# Minibinder mutations at the interface with a DUF5655 domain-containing protein

The target is a DUF5655 domain-containing protein from Bacteroidota.

Target sequence: MWTCPICAREFTATNQLHSCRERNLGDFLAGKSAHTVDLFDHLITEFLQLAPVKAYPTKSMIALGLKTNFAYVTQLGKNFIDVVFPFDEIYDDNLCFAKIKTVPGTNQHNHHFRMYLKEDINDEVRGFMRKSLEAES

Starting binder: NEDEPTEEDVATAEQILALLKERVEAARRRGEAGSKAAIRYSRAYQSYAGRPLWLAIYLRDRDEPRVLNKLLEFARDAGDTELLALLERFQ

Predicted complex (target, then binder):
């Protein structure tokens, strides 16, 4: 059983080709400032340098997926975006994560990264982006 | 408003960033850029360089004072009394 990361439809074959409603992402970005949309586009461009990731809306956020969802854009703010990396370790010394919150009853540690400028994706953050994709293998 | 950083909070955050940068540069000159203290300071600086307002916002965060507590830990572990003094504003 495979759930499409873009449209959330279920299929019996992994990565089954089908018509997908990519316009749902446009609905999430509608009404956001040009700067905020540019930050989101830059985040996706950076991830695409690492793997063929896809972005799709859920009810409250934009999920980033490859085989499974590995990160989430949880807020499209006035002049920033918030990105969450769920890891099974706590990277406590890395202040690029202004908040780290554990999902109750789990080993899921949500690392919150707020991006104000394209340069906020630096070598440290790229390292964590790679780490999030390694969990996909 | 009362929840936003004051001008003094932002000015102190600027001083914290300048100090972090100075410590990282000093460690590089001494061949100590790979030490735990230098790495911690370098990462903290890189996260907030040019953003003293946002650093001040997170240093004031009473609900989850993670940034303050980690900078206090870094400063204590390094014996950095000057950084500890600056951080007192937010305690």
């Amino acid at each position: 059983m495979w759930t499409c990361p873009i449209c959330a439809r279920e299929f019996t074959a992994t990565n089954q080709l089908h018509s997908c409603r990519e316009r749902n992402l446009g609905d999430f970005l509608a009404g956001k400032s040009a700067h905020t949309v540019d930050l989101f586009d830059h985040l996706i461009t950076e991830f695409l340098q690492l793997a063929p990731v896809k972005a799709y809306p859920t009810k409250s956020m934009i999920a980033l997926g490859l085989k499974t969802n590995f990160a989430y854009v949880t807020q499209l703010g006035k002049n920033f975006i918030d990105v969450v990396f769920p890891f099974d370790e706590i990277y406590d010394d890395n202040l690029c994560f202004a908040k780290i919150k554990t999902v109750p009853g789990t080993n899921q540690h949500n690392h919150h990264f707020r991006m104000y400028l394209k340069e906020d994706i630096n070598d440290e953050v790229r390292g964590f982006m790679r780490k999030s994709l390694e969990a996909e293998s | 408003n009362e929840d936003e950083p004051t001008e003094e909070d932002v000015a102190t955050a600027e001083q914290i960033l300048a100090l972090l940068k100075e410590r990282v540069e000093a460690a590089r000159r001494r061949g100590e850029a790979g030490s735990k203290a230098a790495i911690r300071y370098s990462r903290a600086y890189q996260s907030y360089a040019g953003r003293p307002l946002w650093l001040a916002i997170y240093l004031r965060d009473r609900d989850e004072p993670r940034v303050l507590n980690k900078l206090l830990e870094f400063a204590r572990d390094a014996g950095d009394t000057e950084l500890l003094a600056l951080l007192e504003r937010f305690q």

All structures and binding outcomes here come from computation rather than experiment.

## Binder helices 2 to 4 and the loop at position 51

If Arg51Lys/Ile57His is engineered into the starting binder, the target is predicted to find it a tighter partner. In the loop after helix 2, Lys51 keeps the salt bridge that arginine makes with target Asp120 and adds packing against that residue and Tyr116. Neither side chain at position 57, in helix 3, touches the target consistently. The added packing may explain the gain, although neither mutation is tested alone. This candidate becomes the current lead.

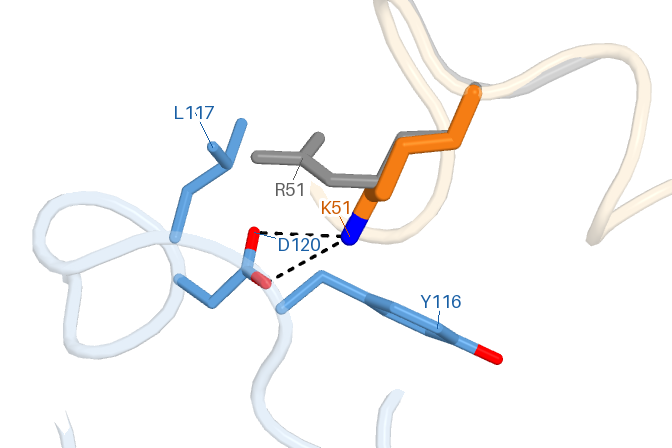
Arg51Lys near target Tyr116, Leu117 and Asp120, with the old side chain in gray, the new one in orange and target residues in blue. Each close-up shows one of several predicted models, with close polar atoms joined by dashes; a bond that most other predictions lack is treated as absent in the text.

If Lys51Tyr/Arg66Leu/Leu71Arg is made, the binder is expected to bind far worse than the current lead, and no reliable complex emerges. In the lead, Arg66 of helix 4 forms a salt bridge with target Asp92, hydrogen-bonds to the backbone of Asp92, Asn94 and Phe97, and packs against Lys99 and Ile100. Leucine cannot supply those polar bonds. The candidate also removes the charge facing target Asp120 and puts a charge where Leu71 meets the nonpolar target Leu95, so several causes are plausible.

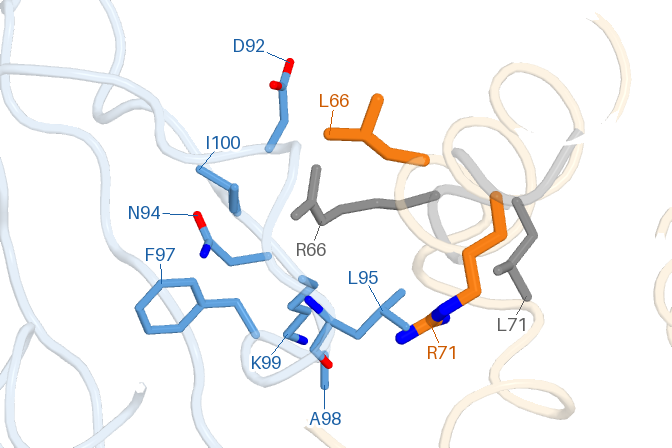
Arg66Leu and Leu71Arg near target Asp92, Asn94, Leu95 and Phe97 to Ile100.

Ser47Leu appears highly detrimental to predicted binding, leaving the binder's placement uncertain. Ser47, in helix 2, hydrogen-bonds to the backbone of target Cys96. Leucine lacks the hydroxyl and may be too bulky for so close an approach.

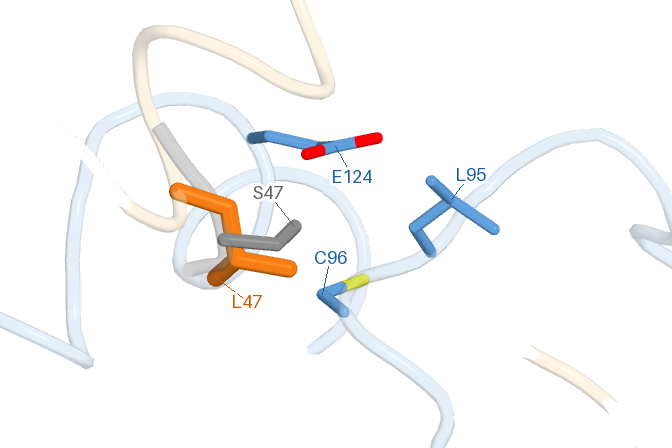
Ser47Leu beside target Leu95, Cys96 and Glu124.

## Contacts with target Asp92 to Lys101

Arg40Asn/Glu64Tyr/Arg66Thr leaves the binder's modelled hold far looser than that of the current lead, with no dependable pose. The lead has salt bridges from Arg40 in helix 2 to target Asp93, from loop residue Glu64 to target Lys101, and from Arg66 to target Asp92. All the replacements are neutral, and threonine is probably too short to reach the backbone groups that Arg66 engages.

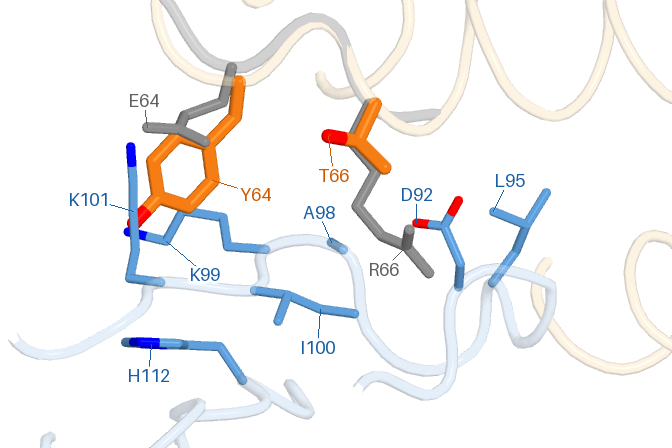
Arg66Thr and Glu64Tyr, laid onto the earlier pose, near target Asp92, Leu95, Ala98 to Lys101 and His112.

With Tyr58Val/Lys70Pro/Phe74Leu, the target is predicted to find the binder a much looser partner, and the docking becomes uncertain. Tyr58 in helix 3 rests on target Ala98. In helix 4, Lys70 pairs with target Asp92 and Asp93, while Phe74 covers Asp93 and Leu95. Proline removes a complementary charge and may distort the helix, and the other mutations shrink packing side chains.

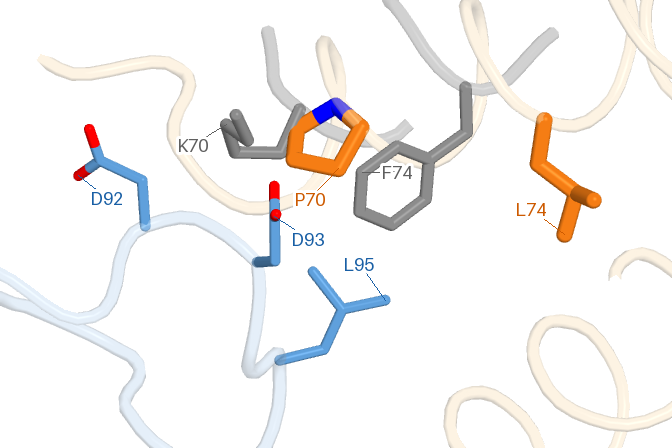
Lys70Pro and Phe74Leu opposite target Asp92, Asp93 and Leu95.

If Val67Trp is made, the binder is computed to bind far worse and has no well-defined position on the target. Val67, in helix 4, packs against target Ala98. The much larger indole probably cannot fit there without pushing the surfaces apart.

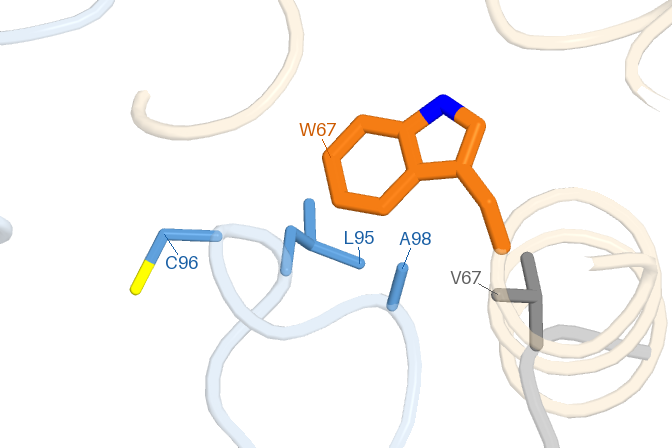
Val67Trp beside target Leu95, Cys96 and Ala98.

Arg40Gln/Arg43Glu/Phe74Leu appears severely detrimental in the prediction, which yields no trustworthy complex. Glutamine gives up the charge that pairs Arg40 with target Asp93, and leucine offers less surface than Phe74 to target Asp93 and Leu95. Arg43 in helix 2 lies against target Glu124, so a glutamate here may be repelled. The individual effects cannot be separated.

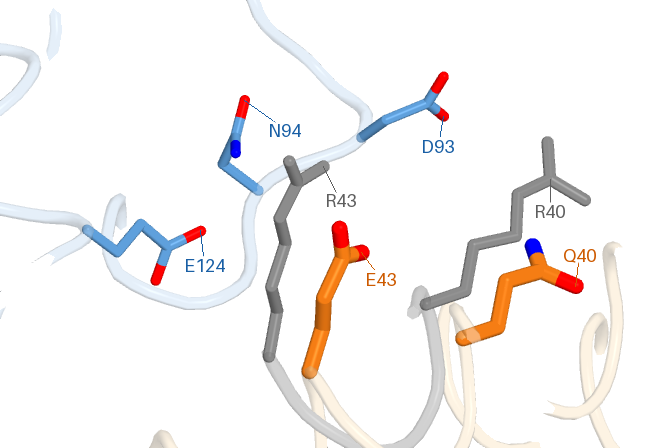
Arg43Glu and Arg40Gln near target Asp93, Asn94 and Glu124.

## Binder helices 2 and 3

Tyr48Phe/Tyr58Leu makes the predicted hold on the target far tighter than that of the current lead. Phe48, in helix 2, still packs against target Leu95 but lacks tyrosine's hydrogen bond to its backbone. Leu58 keeps the contact with target Ala98.

The binder also shifts. Ser47 exchanges its bond to target Cys96 for one to Glu124 and a backbone bond to Asn122, and binder Glu4 reaches target Asn79. Arg40 and Arg43 lose their contacts with target Asp93 and Glu124, respectively. The smaller, nonpolar side chains may permit a better overall fit, though neither can be credited alone. Both are carried forward in the current lead.

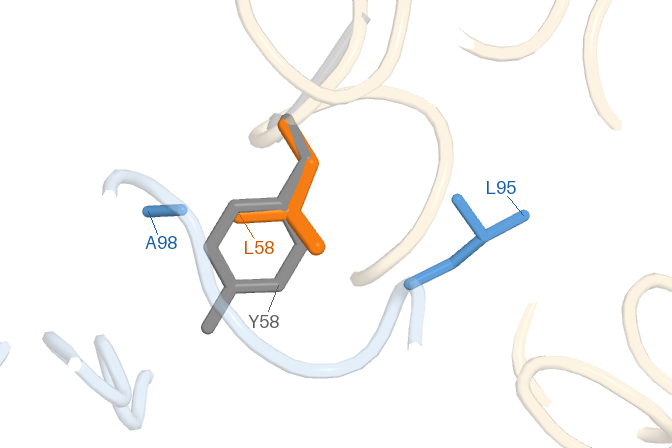
Tyr58Leu near target Leu95 and Ala98, with the old binder laid onto the new pose.

If Ser47Asp is introduced, the target is expected to find the binder a far looser partner. Serine hydrogen-bonds to target Glu124, whereas aspartate places a like charge beside it. Asp47 does bond to target Asn122 and the Cys96 backbone, and Lys51 gains a salt bridge to target Asp120, but the bond from Glu4 to target Asn79 disappears. Repulsion probably outweighs the new contacts.

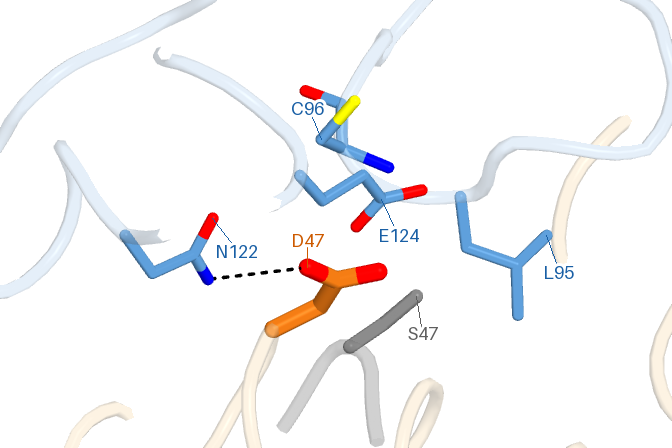
Ser47Asp among target Leu95, Cys96, Asn122 and Glu124.

## Binder Arg66 and other contacts across the face

If Lys51Asp/Trp54Lys/Arg66Phe is made, predicted binding is much worse, and no convincing pose is found. Aspartate brings a negative charge to where Lys51 touches target Glu119 and Asp120. Lysine replaces the helix 3 ring that packs against target Cys96, Phe113 and Asp120 and bonds to the Arg114 backbone. Phenylalanine cannot reproduce the polar bonds of Arg66. Any of these could contribute.

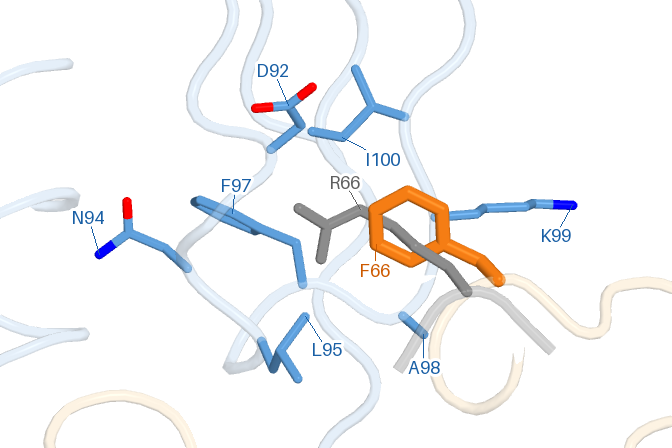
Arg66Phe near target Asp92, Asn94, Leu95 and Phe97 to Ile100.

Arg66Leu/Lys70Ile appears strongly detrimental to modelled binding, with the binder's position unresolved. Both original residues form salt bridges with target Asp92. Their replacements could still pack, but would leave that carboxylate and the nearby backbone without their binder partners, which suggests that nonpolar contact is insufficient here.

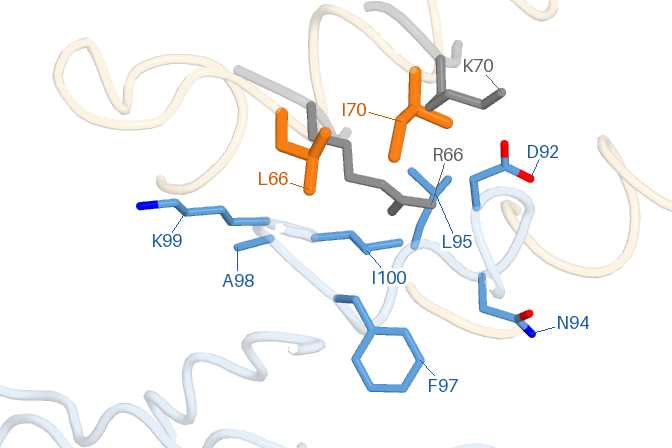
Arg66Leu and Lys70Ile near target Asp92, Asn94, Leu95 and Phe97 to Ile100.

Glu64Ile/Arg66Gln leaves the computed hold far looser than that of the current lead, again without a reliable pose. Glu64 now only grazes target Ala98, Lys99 and Lys101, so the loss of Arg66 is the likelier cause. Glutamine can donate hydrogen bonds but lacks arginine's reach and charge.

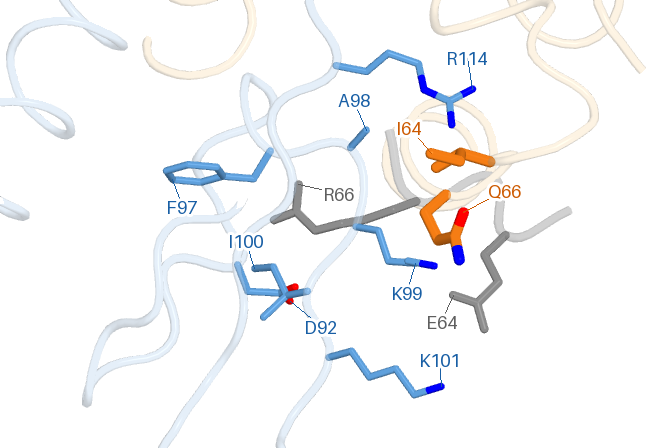
Arg66Gln and Glu64Ile near target Asp92, Phe97 to Lys101 and Arg114.

## Contacts around target Cys96 and Asp120

With Ser47Val/Leu58Trp/Val67Ile, the target is predicted to find the binder an essentially unchanged partner. Val47 trades serine's polar bonds for packing against target Leu95 and Cys96. Trp58 keeps target Ala98, extends to Lys99 and Arg114, and hydrogen-bonds to Tyr116. Ile67 packs against target Leu95, which valine only brushes. Meanwhile Phe48 loses target Leu95 and Glu4 loses target Asn79. Gains and losses seem to balance, and the current lead is retained.

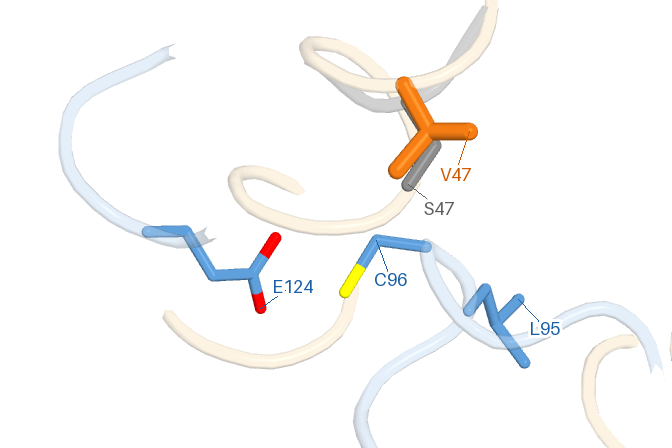
Ser47Val near target Leu95, Cys96 and Glu124, with the old binder laid onto the new pose.

If Trp54Phe is made, the binder is expected to bind better. Phenylalanine preserves the packing against target Cys96, Phe113 and Asp120, while giving up the hydrogen bond to the Arg114 backbone. New hydrogen bonds join the Gln46 backbone to target Asn122, Lys51 to the target Asp120 backbone, and His57 to target Tyr116. The smaller ring may let its neighbours settle closer. This candidate becomes the current lead.

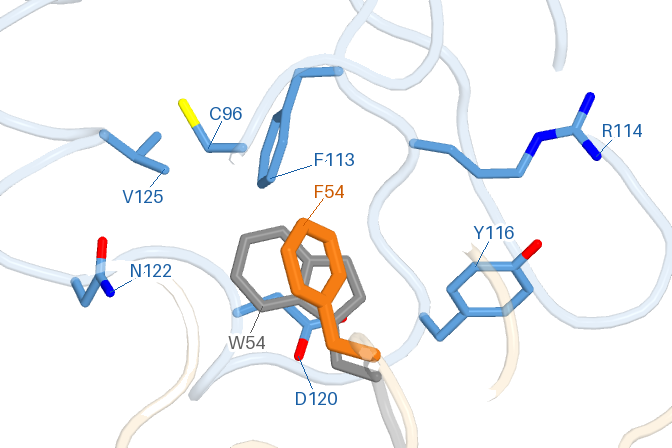
Trp54Phe among target Cys96, Phe113, Arg114, Tyr116, Asp120, Asn122 and Val125.

Asp9Glu/Leu17Ile/Leu53Thr appears beneficial to predicted binding and is carried forward. Positions 9 and 17, in helix 1, make no persistent target contact before or after mutation. Thr53, in helix 3, packs against target Leu117 as leucine does. Binder Glu2 gains a backbone bond to target Asn79 and packing against Phe80, while His57 loses its bond to target Tyr116. The contacts at the mutated positions do not explain the gain.

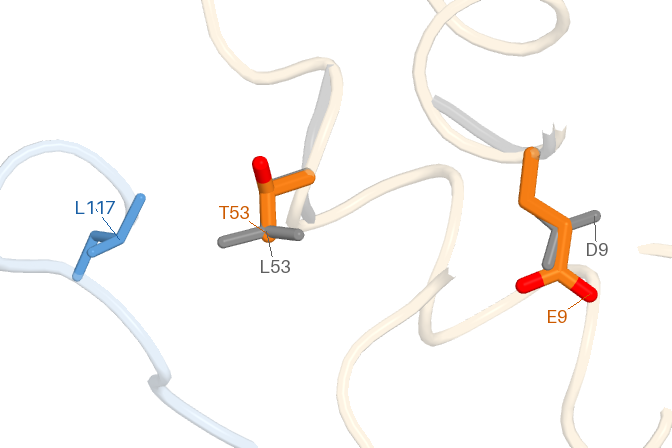
Leu53Thr and Asp9Glu, shown with target Leu117.

Lys51Glu leaves the modelled hold looser than that of the current lead. Lysine packs against target Asp120 and bonds to its backbone. Glutamate instead contacts target Asn122 and brings a like charge near Asp120, and the Gln46 backbone loses its bond to Asn122. Charge repulsion is a likely cause.

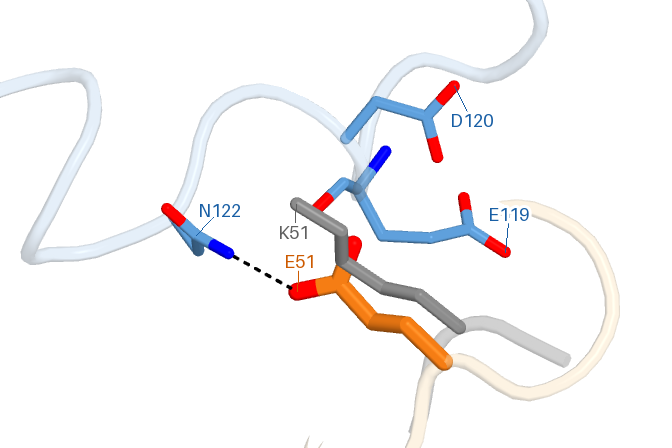
Lys51Glu near target Glu119, Asp120 and Asn122.

## The complex and the target's preferences

The best design overall carries Asp9Glu/Leu17Ile/Tyr48Phe/Arg51Lys/Leu53Thr/Trp54Phe/Ile57His/Tyr58Leu. It has a confidently modelled interface and is predicted to bind far better than the starting binder.

Final binder: NEDEPTEEEVATAEQIIALLKERVEAARRRGEAGSKAAIRYSRAYQSFAGKPTFLAHLLRDRDEPRVLNKLLEFARDAGDTELLALLERFQ

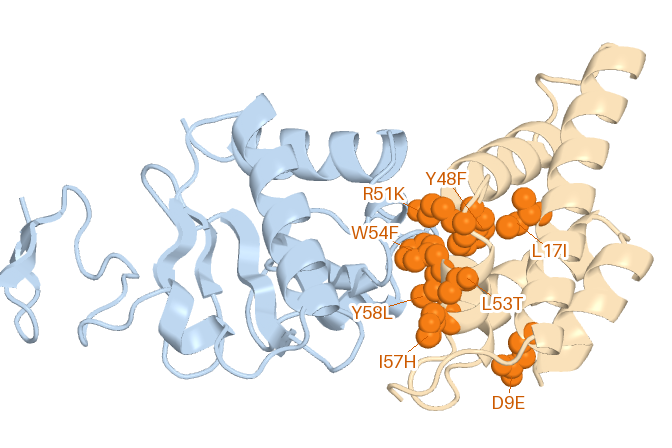
The whole final complex, with the target in pale blue, the binder in pale orange and side chains that differ from the start as orange spheres.

The predictions favor positive side chains facing the target's acidic loops: Arg66 and Lys70 at Asp92, Arg43 at Asp93, and Lys51 at Asp120. Arg66 also engages the target backbone, and every candidate replacing it fares far worse, although each carries other mutations too.

For packing, they favor nonpolar side chains of moderate size: Phe48 and Leu71 on target Leu95, Phe54 against Cys96 and Phe113, and Leu58 on Ala98. Binder Thr53 and His57 cover target Leu117 and Tyr116, while Glu2 and Glu4 add contacts around target Asn79. Position 47 appears to suit a small, uncharged residue, with serine bonding to target Glu124 and valine tolerated in one combination.

The predictions argue against acidic residues at binder positions 47 and 51, leucine at 47, tryptophan at 67, and removing the positive charges that face target Asp92.